# Designing a minibinder against a HicA toxin

The binder covers two neighbouring surfaces of its target, a bacterial HicA family toxin from a type II toxin-antitoxin system. One is a helix presenting tyrosine, arginine and glutamine; the other is a patch of strands and loops mixing hydrophobic and polar side chains.

Target sequence: MSKKRKLLEKVLSGSKNLQFDDLVTLVEAFGFSLSRINGSHHIFTHPTIPELINLQNRNGKAIPYQIRQFLILIEKYSLTMENE

Starting binder, 85 residues: EDEEDEEEAEEEIEEAMKNMDFKQMAEVILSDKIDPETAGNALVWIVQQGGEKLAEEVIAKIPKKNRKEKLEYFEEEMEIIAEAQ

Modelled complex:
């Protein structure tokens, strides 16, 4: 099982203990790209949907509501991992 | 104490997103518990769900002392969305 699949399974199981870098890896795997950094905010966009995702690094960890936002978007648009 | 308030606000944000609860989201944005950057992100989320009128109403209610900071982050993210379209 790939690192990206293990990360996805961790998030889908409801884990709130996800590293920031791991969340970045996961959103990029679904086609999001970093557009801008504003302070602590890392703003990601996707070429086929209008919504953005804001990710913040909190002492190395991801923030749970930002994980929730990502999950909602991949479900809403049926996004899949790219190049896997 | 302030860290506890911010964690509580973020839990409310996550629950509001999970339930599509725009009233709860608006209340969190207006509270003193939320940091300005997070409030801006929550406002963007409301707009992304089609709630532009609600977002305008919430912005008008933000206490003047906090309005500039919360809107700075909101406006920056909205600009990125507009450029992506």
């Amino acid at each position: 099982m790939s690192k990206k699949r293990k990360l996805l399974e961790k998030v889908l199981s409801g884990s709130k203990n996800l590293q920031f870098d791991d969340l970045v890896t996961l959103v990029e795997a679904f086609g999001f790209s970093l557009s801008r950094i504003n302070g602590s905010h890392h703003i990601f966009t996707h070429p086929t949907i209008p919504e953005l995702i804001n990710l913040q690094n909190r002492n190395g960890k991801a923030i749970p509501y930002q994980i929730r936002q990502f999950l909602i978007l991949i479900e809403k648009y049926s996004l899949t991992m790219e190049n896997e | 104490e302030d860290e506890e308030d911010e964690e509580e606000a973020e839990e409310e944000i996550e629950e509001a997103m999970k339930n599509m609860d725009f009233k709860q989201m608006a209340e969190v944005i207006l509270s003193d518990k939320i940091d300005p950057e997070t409030a801006g992100n929550a406002l963007v989320w409301i707009v992304q769900q089609g709630g532009e009128k609600l977002a305008e109403e919430v912005i008008a209610k933000i206490p003047k002392k906090n309005r500039k900071e919360k809107l700075e982050y909101f406006e920056e993210e909205m600009e990125i969305i507009a450029e992506a379209q």

Binder helix 1 lies against the target helix, helix 5 covers the strands, and helix 3 reaches both. All structures and binding outcomes here are computed predictions, not experimental findings. Each mutant carries substitutions in the binder and is compared with the reference, the best design so far.

## Mutant 1

Problem: True or false: Glu10→Asp, Lys23→Glu, Thr38→Ile and Tyr73→Ala together loosen binding.

Solution: True; predicted binding is far weaker, with no reliable placement on the target. In the reference, Glu10 forms a salt bridge with target Arg58 and, like Thr38, touches target Tyr65. Shorter aspartate may not reach, but no single substitution can be blamed.

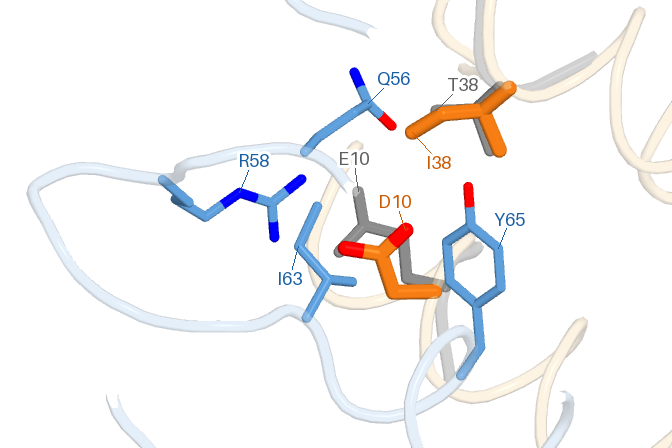
Glu10→Asp and Thr38→Ile are overlaid on the earlier pose near target Arg58 and Tyr65, with old side chains gray, new ones orange and target residues blue. Throughout, dashed lines are the polar contacts of just the one model drawn; the description keeps to bonds found in a majority of the models.

## Mutant 2

Problem: Does Trp45→Tyr make a better binder?

Solution: No, it is predicted to be much the same. Tyrosine keeps tryptophan's contact with target Gln69 and adds target Ile72, while binder Met17 loses Gln69. Either aromatic ring seems to serve.

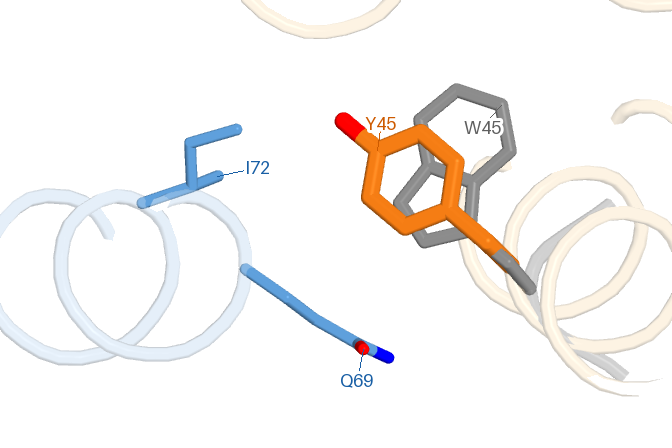
Trp45→Tyr appears beside target Gln69 and Ile72.

## Mutant 3

Problem: Does Glu14→Trp undermine what the reference does well?

Solution: Yes, modelled binding suffers greatly. Glutamate pairs with target Lys16 and Arg68 and rests against target Pro64 and Tyr65; tryptophan meets only target Arg68 and Ile72. Binder Ile13 also leaves Tyr65, and binder Asn41 loses its hydrogen bond to target Asn54. Bulk apparently cannot replace the salt bridges.

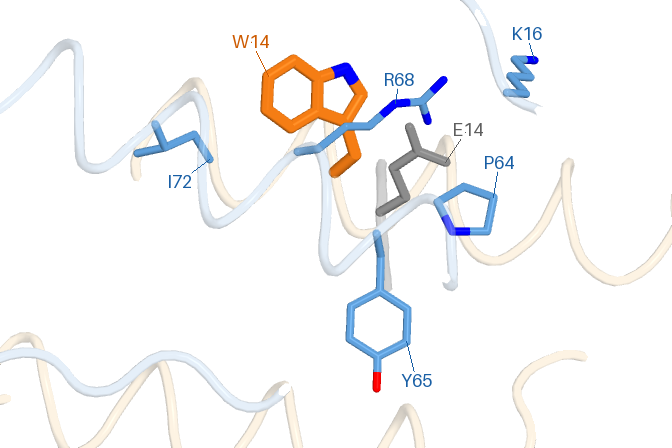
Glu14→Trp is shown with target Lys16, Pro64, Tyr65, Arg68 and Ile72.

## Mutant 4

Problem: How does Gln48→Asn change affinity?

Solution: It probably leaves predicted affinity unchanged. Both amides touch target Glu51, so that contact seems to tolerate a side chain one carbon shorter.

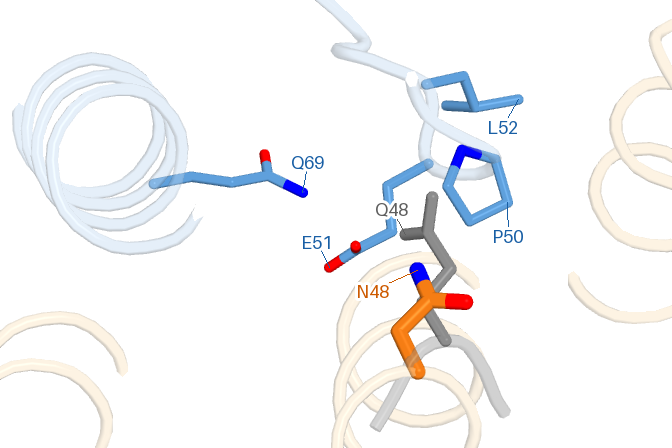
Gln48→Asn appears near target Glu51 and Leu52.

## Mutant 5

Problem: How does Ile80→Leu look for binding?

Solution: Unremarkable, with computed binding about equal. Leucine gives up target Leu52 but stays against target Arg36 and Ile43, where its similar size and hydrophobicity presumably suffice.

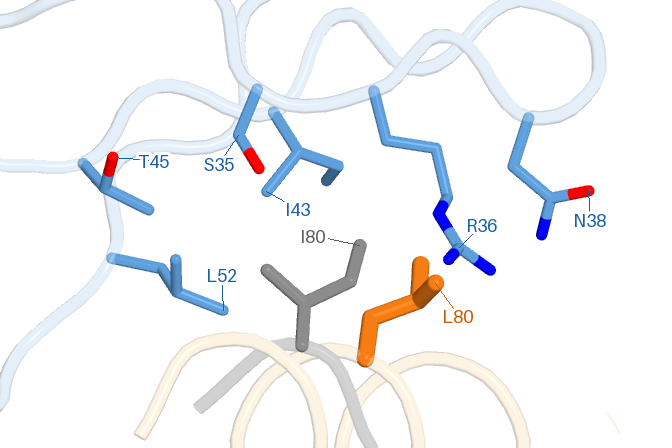
Ile80→Leu is shown with target Arg36, Ile43 and Leu52.

## Mutant 6

Problem: True or false: the Val44→Ile mutant binds less tightly than the reference.

Solution: False; predicted binding is roughly equal. Neither side chain makes lasting contact with the target, so the extra carbon likely has little to act on.

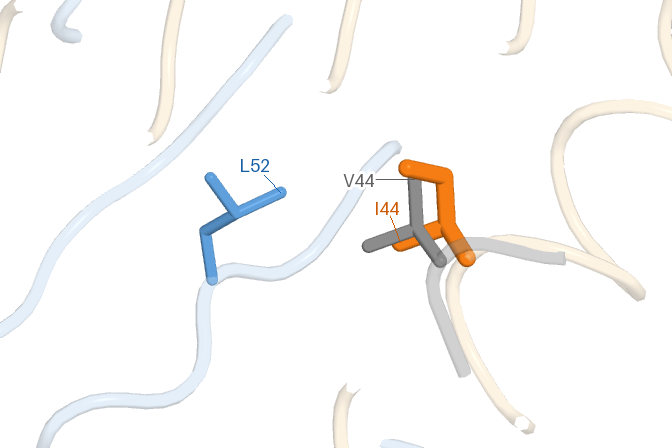
Val44→Ile is drawn with target Leu52.

## Mutant 7

Problem: Does Ile81→Leu make a better binder?

Solution: No, the prediction is essentially no different. Both isomers make hydrophobic contact with target Leu52. Binder Glu14 loses touch with target Pro64, at no evident cost.

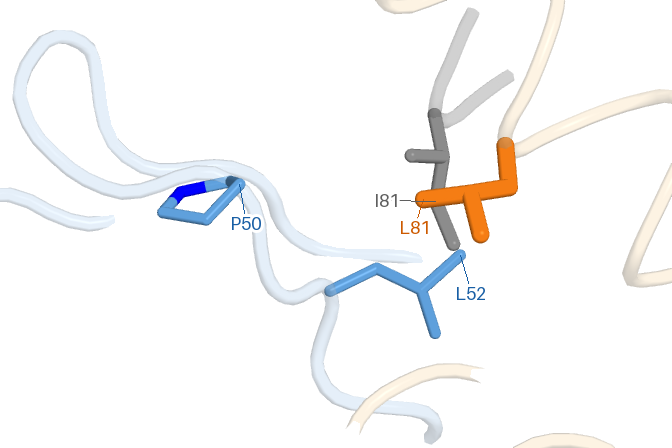
Ile81→Leu appears beside target Pro50 and Leu52.

## Mutant 8

Problem: Does Ala42→Val undermine the reference?

Solution: No, it improves predicted binding and becomes the new reference. Neither residue steadily touches the target, but binder Trp45 gains target Ile72 and Leu73, while binder Asn41 loses its hydrogen bond to target Asn54. The larger valine may act indirectly, adjusting how helix 3 sits.

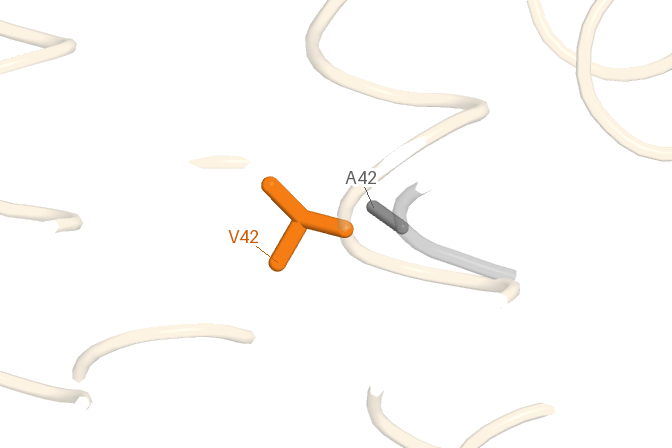
Ala42→Val is shown with no target residue close enough to draw.

## Mutant 9

Problem: How do Met17→Gln, Glu77→Gln, Ile80→Leu and Ile81→Met change affinity?

Solution: They raise predicted affinity, and all four join the reference. Where methionine only rests against target Tyr65 and Gln69, glutamine's amide hydrogen-bonds to Gln69 and the Tyr65 backbone. Position 77 trades a hydrogen bond with target Asn54 for contact with target His41, which Leu80 also gains. Flexible Met81 keeps target Leu52 and adds target Ile43 and Asn54, and the backbone of binder Ala84 now bonds to target Ser35. Polar pairing and broader packing may both help, but their shares cannot be separated.

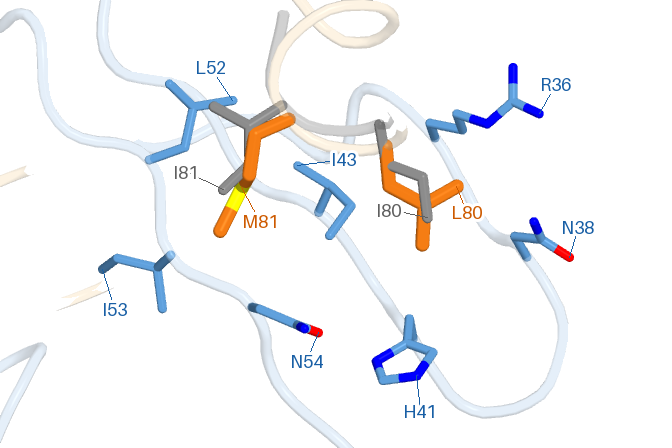
Ile80→Leu and Ile81→Met appear with target His41, Ile43, Leu52 and Asn54.

## Mutant 10

Problem: How do Glu14→Asp, Gln77→Met, Glu83→Ile and Ala84→Arg look for binding?

Solution: Very poor; modelled binding deteriorates sharply and no dependable complex emerges. Isoleucine cannot keep Glu83's salt bridge to target Arg36, and arginine adds positive charge nearby. Shortening Glu14 may also strain its pairing with target Arg68. Any of the four could contribute.

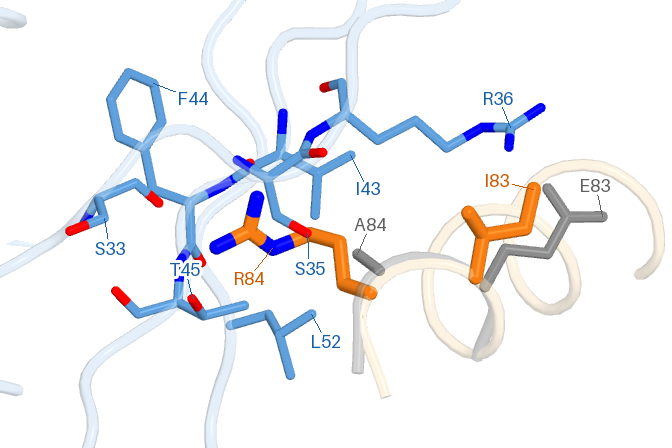
Ala84→Arg and Glu83→Ile are overlaid on the earlier pose near target Ser35, Arg36 and Ile43.

## Mutant 11

Problem: True or false: the Leu80→Trp mutant binds less tightly than the reference.

Solution: True, it is predicted to bind less tightly. Like leucine, tryptophan touches target Arg36, Asn38, His41 and Ile43. However, binder Gln77 loses His41 and binder Ala84 loses Ile43. Despite new contacts from helix 3, the large ring may cost more by crowding its neighbours.

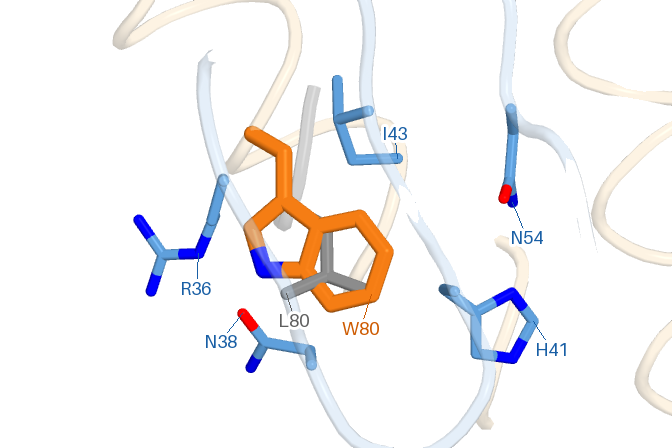
Leu80→Trp is shown with target Arg36, Asn38, His41 and Ile43.

## Mutant 12

Problem: Does Asp5→Glu make a better binder?

Solution: No, expected binding is about the same. The charge is conserved, and neither residue engages the target consistently.

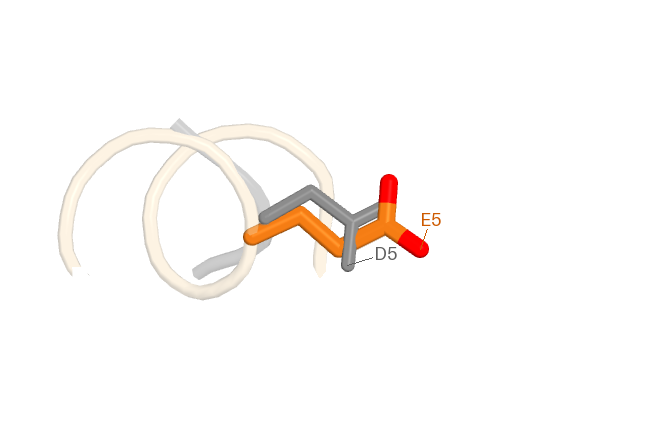
Asp5→Glu appears with no target residue in drawing range.

## Mutant 13

Problem: Do Trp45→Thr, Gln48→Glu, Met81→Leu and Gln85→Phe undermine the reference?

Solution: Yes, predicted binding is far worse, and the binder's position is uncertain. Small threonine probably cannot cover target Gln69, Ile72 and Leu73 as tryptophan does, and Glu48 may repel target Glu51. The other two substitutions alter side chains lying against target Leu52, so the cause stays unresolved.

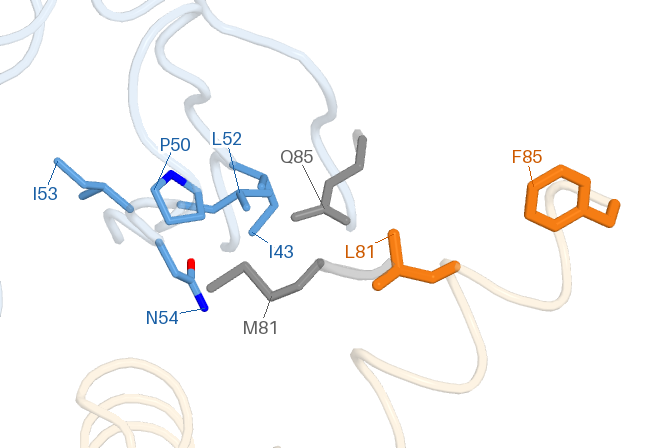
Met81→Leu and Gln85→Phe are overlaid on the earlier pose near target Ile43, Leu52 and Asn54.

## Mutant 14

Problem: How do Asn41→Ile, Gln49→Glu, Gln77→Ile and Ala84→Leu change affinity?

Solution: They greatly lower computed affinity, and the binder shifts. Position 41 leaves target Tyr65 and Gln69 for Asn54, position 77 leaves target His41 for Ile43 and Leu52, and position 84 moves to target Thr45. Glu49 forms a salt bridge with target Lys76 but sits near the like-charged target Glu51. Binder Gln17 loses its hydrogen bonds to the target too, suggesting that the new contacts cannot repay a disrupted polar network.

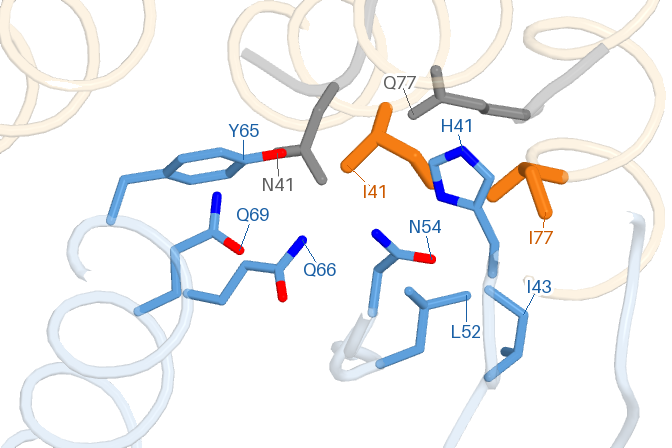
Asn41→Ile and Gln77→Ile appear with target His41, Ile43, Asn54, Tyr65 and Gln69.

## Mutant 15

Problem: How do Glu14→Leu, Gln17→Met, Leu80→Gln and Glu83→Gln look for binding?

Solution: Very poor; predicted binding falls steeply. Positions 14 and 83 lose their salt bridges to target Arg68 and Arg36. Met17 touches target Tyr65 and Gln69 without hydrogen bonding, and polar Gln80 retains only target Arg36. These losses plausibly add up, though none is isolated.

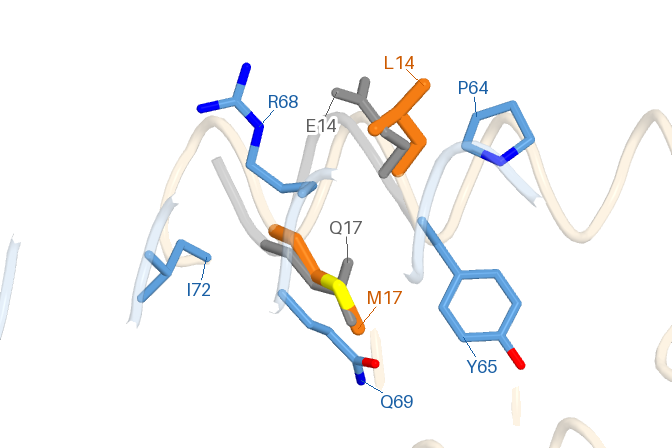
Glu14→Leu and Gln17→Met are shown with target Pro64, Tyr65, Arg68 and Gln69.

## Mutant 16

Problem: True or false: the Glu37→Asp mutant binds less tightly than the reference.

Solution: True, and the predicted loss is large. Glutamate hydrogen-bonds to target His41 and Gln56, whereas aspartate holds only His41. Binder Leu80 also loses His41, and binder Met81 loses target Ile43 and Asn54. With charge unchanged, reach is the likely issue.

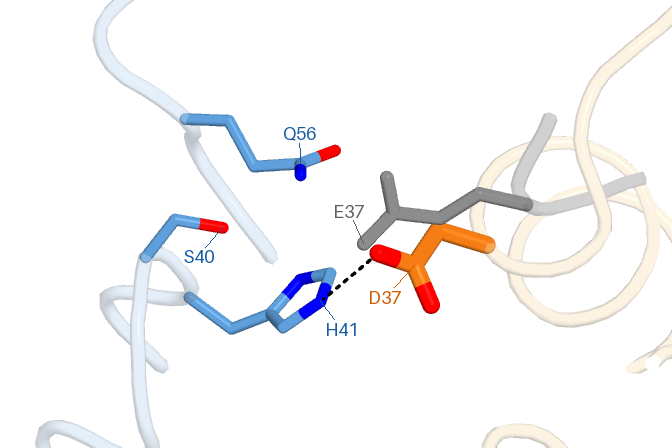
Glu37→Asp appears beside target Ser40, His41 and Gln56.

## Mutant 17

Problem: Do Asp5→Glu, Val28→Ile, Asp35→Glu and Val42→Ala make a better binder?

Solution: No, a far worse one is predicted, with no trustworthy bound arrangement. None of these positions steadily touches the target in the reference, so contacts do not explain it. Undoing the helpful valine of mutant 8 is one possible cause.

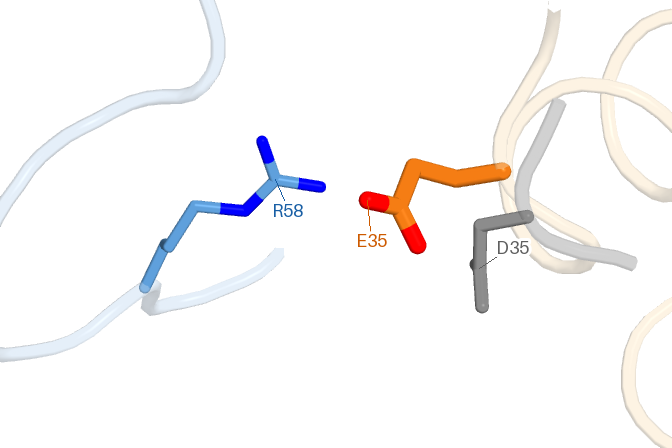
Asp35→Glu is drawn with target Arg58.

## Mutant 18

Problem: Do Glu14→Ser, Lys18→Phe, Leu80→Pro and Glu83→Gln undermine the reference?

Solution: Yes, computed binding is far weaker, and the binder finds no convincing fit. Replacing Lys18 removes a positive charge beside target Arg68, but the acidic partners of target Arg68 and Arg36 go too. Proline may also distort helix 5.

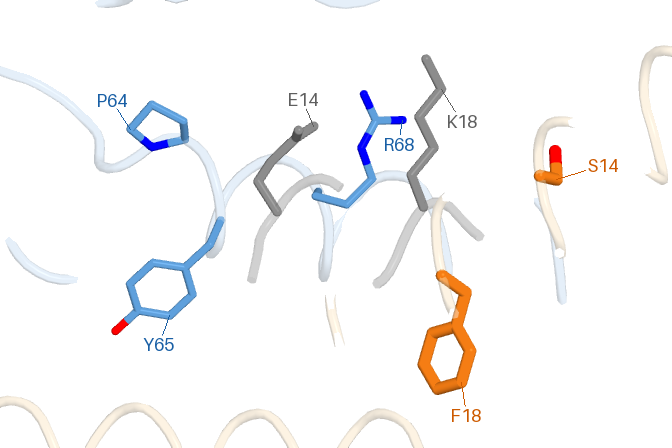
Glu14→Ser and Lys18→Phe are overlaid on the earlier pose near target Pro64, Tyr65 and Arg68.

## Mutant 19

Problem: How does Leu71→Ala change affinity?

Solution: It probably leaves modelled affinity unchanged, and the reference stands. Neither residue has a persistent target contact, which may explain why the trimming is tolerated.

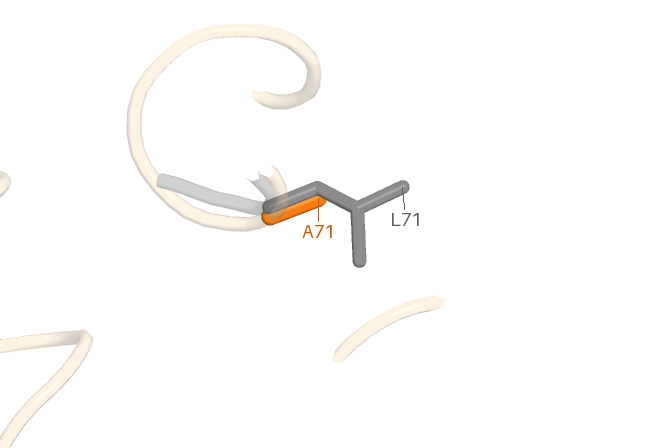
Leu71→Ala is shown with no target residue near enough to draw.

## What this target wants

The best design is mutant 9, carrying Met17→Gln, Ala42→Val, Glu77→Gln, Ile80→Leu and Ile81→Met. It is predicted to bind far better than the start, through a confidently modelled interface.

Final sequence: EDEEDEEEAEEEIEEAQKNMDFKQMAEVILSDKIDPETAGNVLVWIVQQGGEKLAEEVIAKIPKKNRKEKLEYFEEQMELMAEAQ

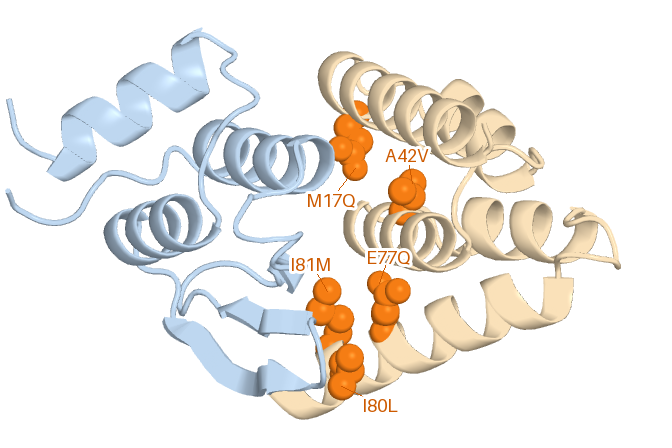
The whole final complex shows the target in pale blue and the binder in pale orange, with side chains that differ from the start as orange spheres.

Against the target helix, the predictions favor glutamate at binder position 14 to pair with target Arg68, and an aromatic ring at 45, with valine at 42 apparently helping indirectly. Binder Gln17 and Asn41 supply hydrogen bonds to target Gln69, although neither is tested alone.

Across the strands and loops, they favor full-length glutamate at binder position 37, spanning target His41 and Gln56, and medium-sized hydrophobic side chains at 80 and 81 over target Ile43 and Leu52. Binder Glu10 and Glu83 pair with target Arg58 and Arg36 and seem worth keeping, though that evidence comes from combined substitutions.

The predictions argue against removing the acid at 14, shortening it at 37, or placing tryptophan at 80. Less certainly, they also disfavor a small residue at 45 and a polar residue or proline at 80.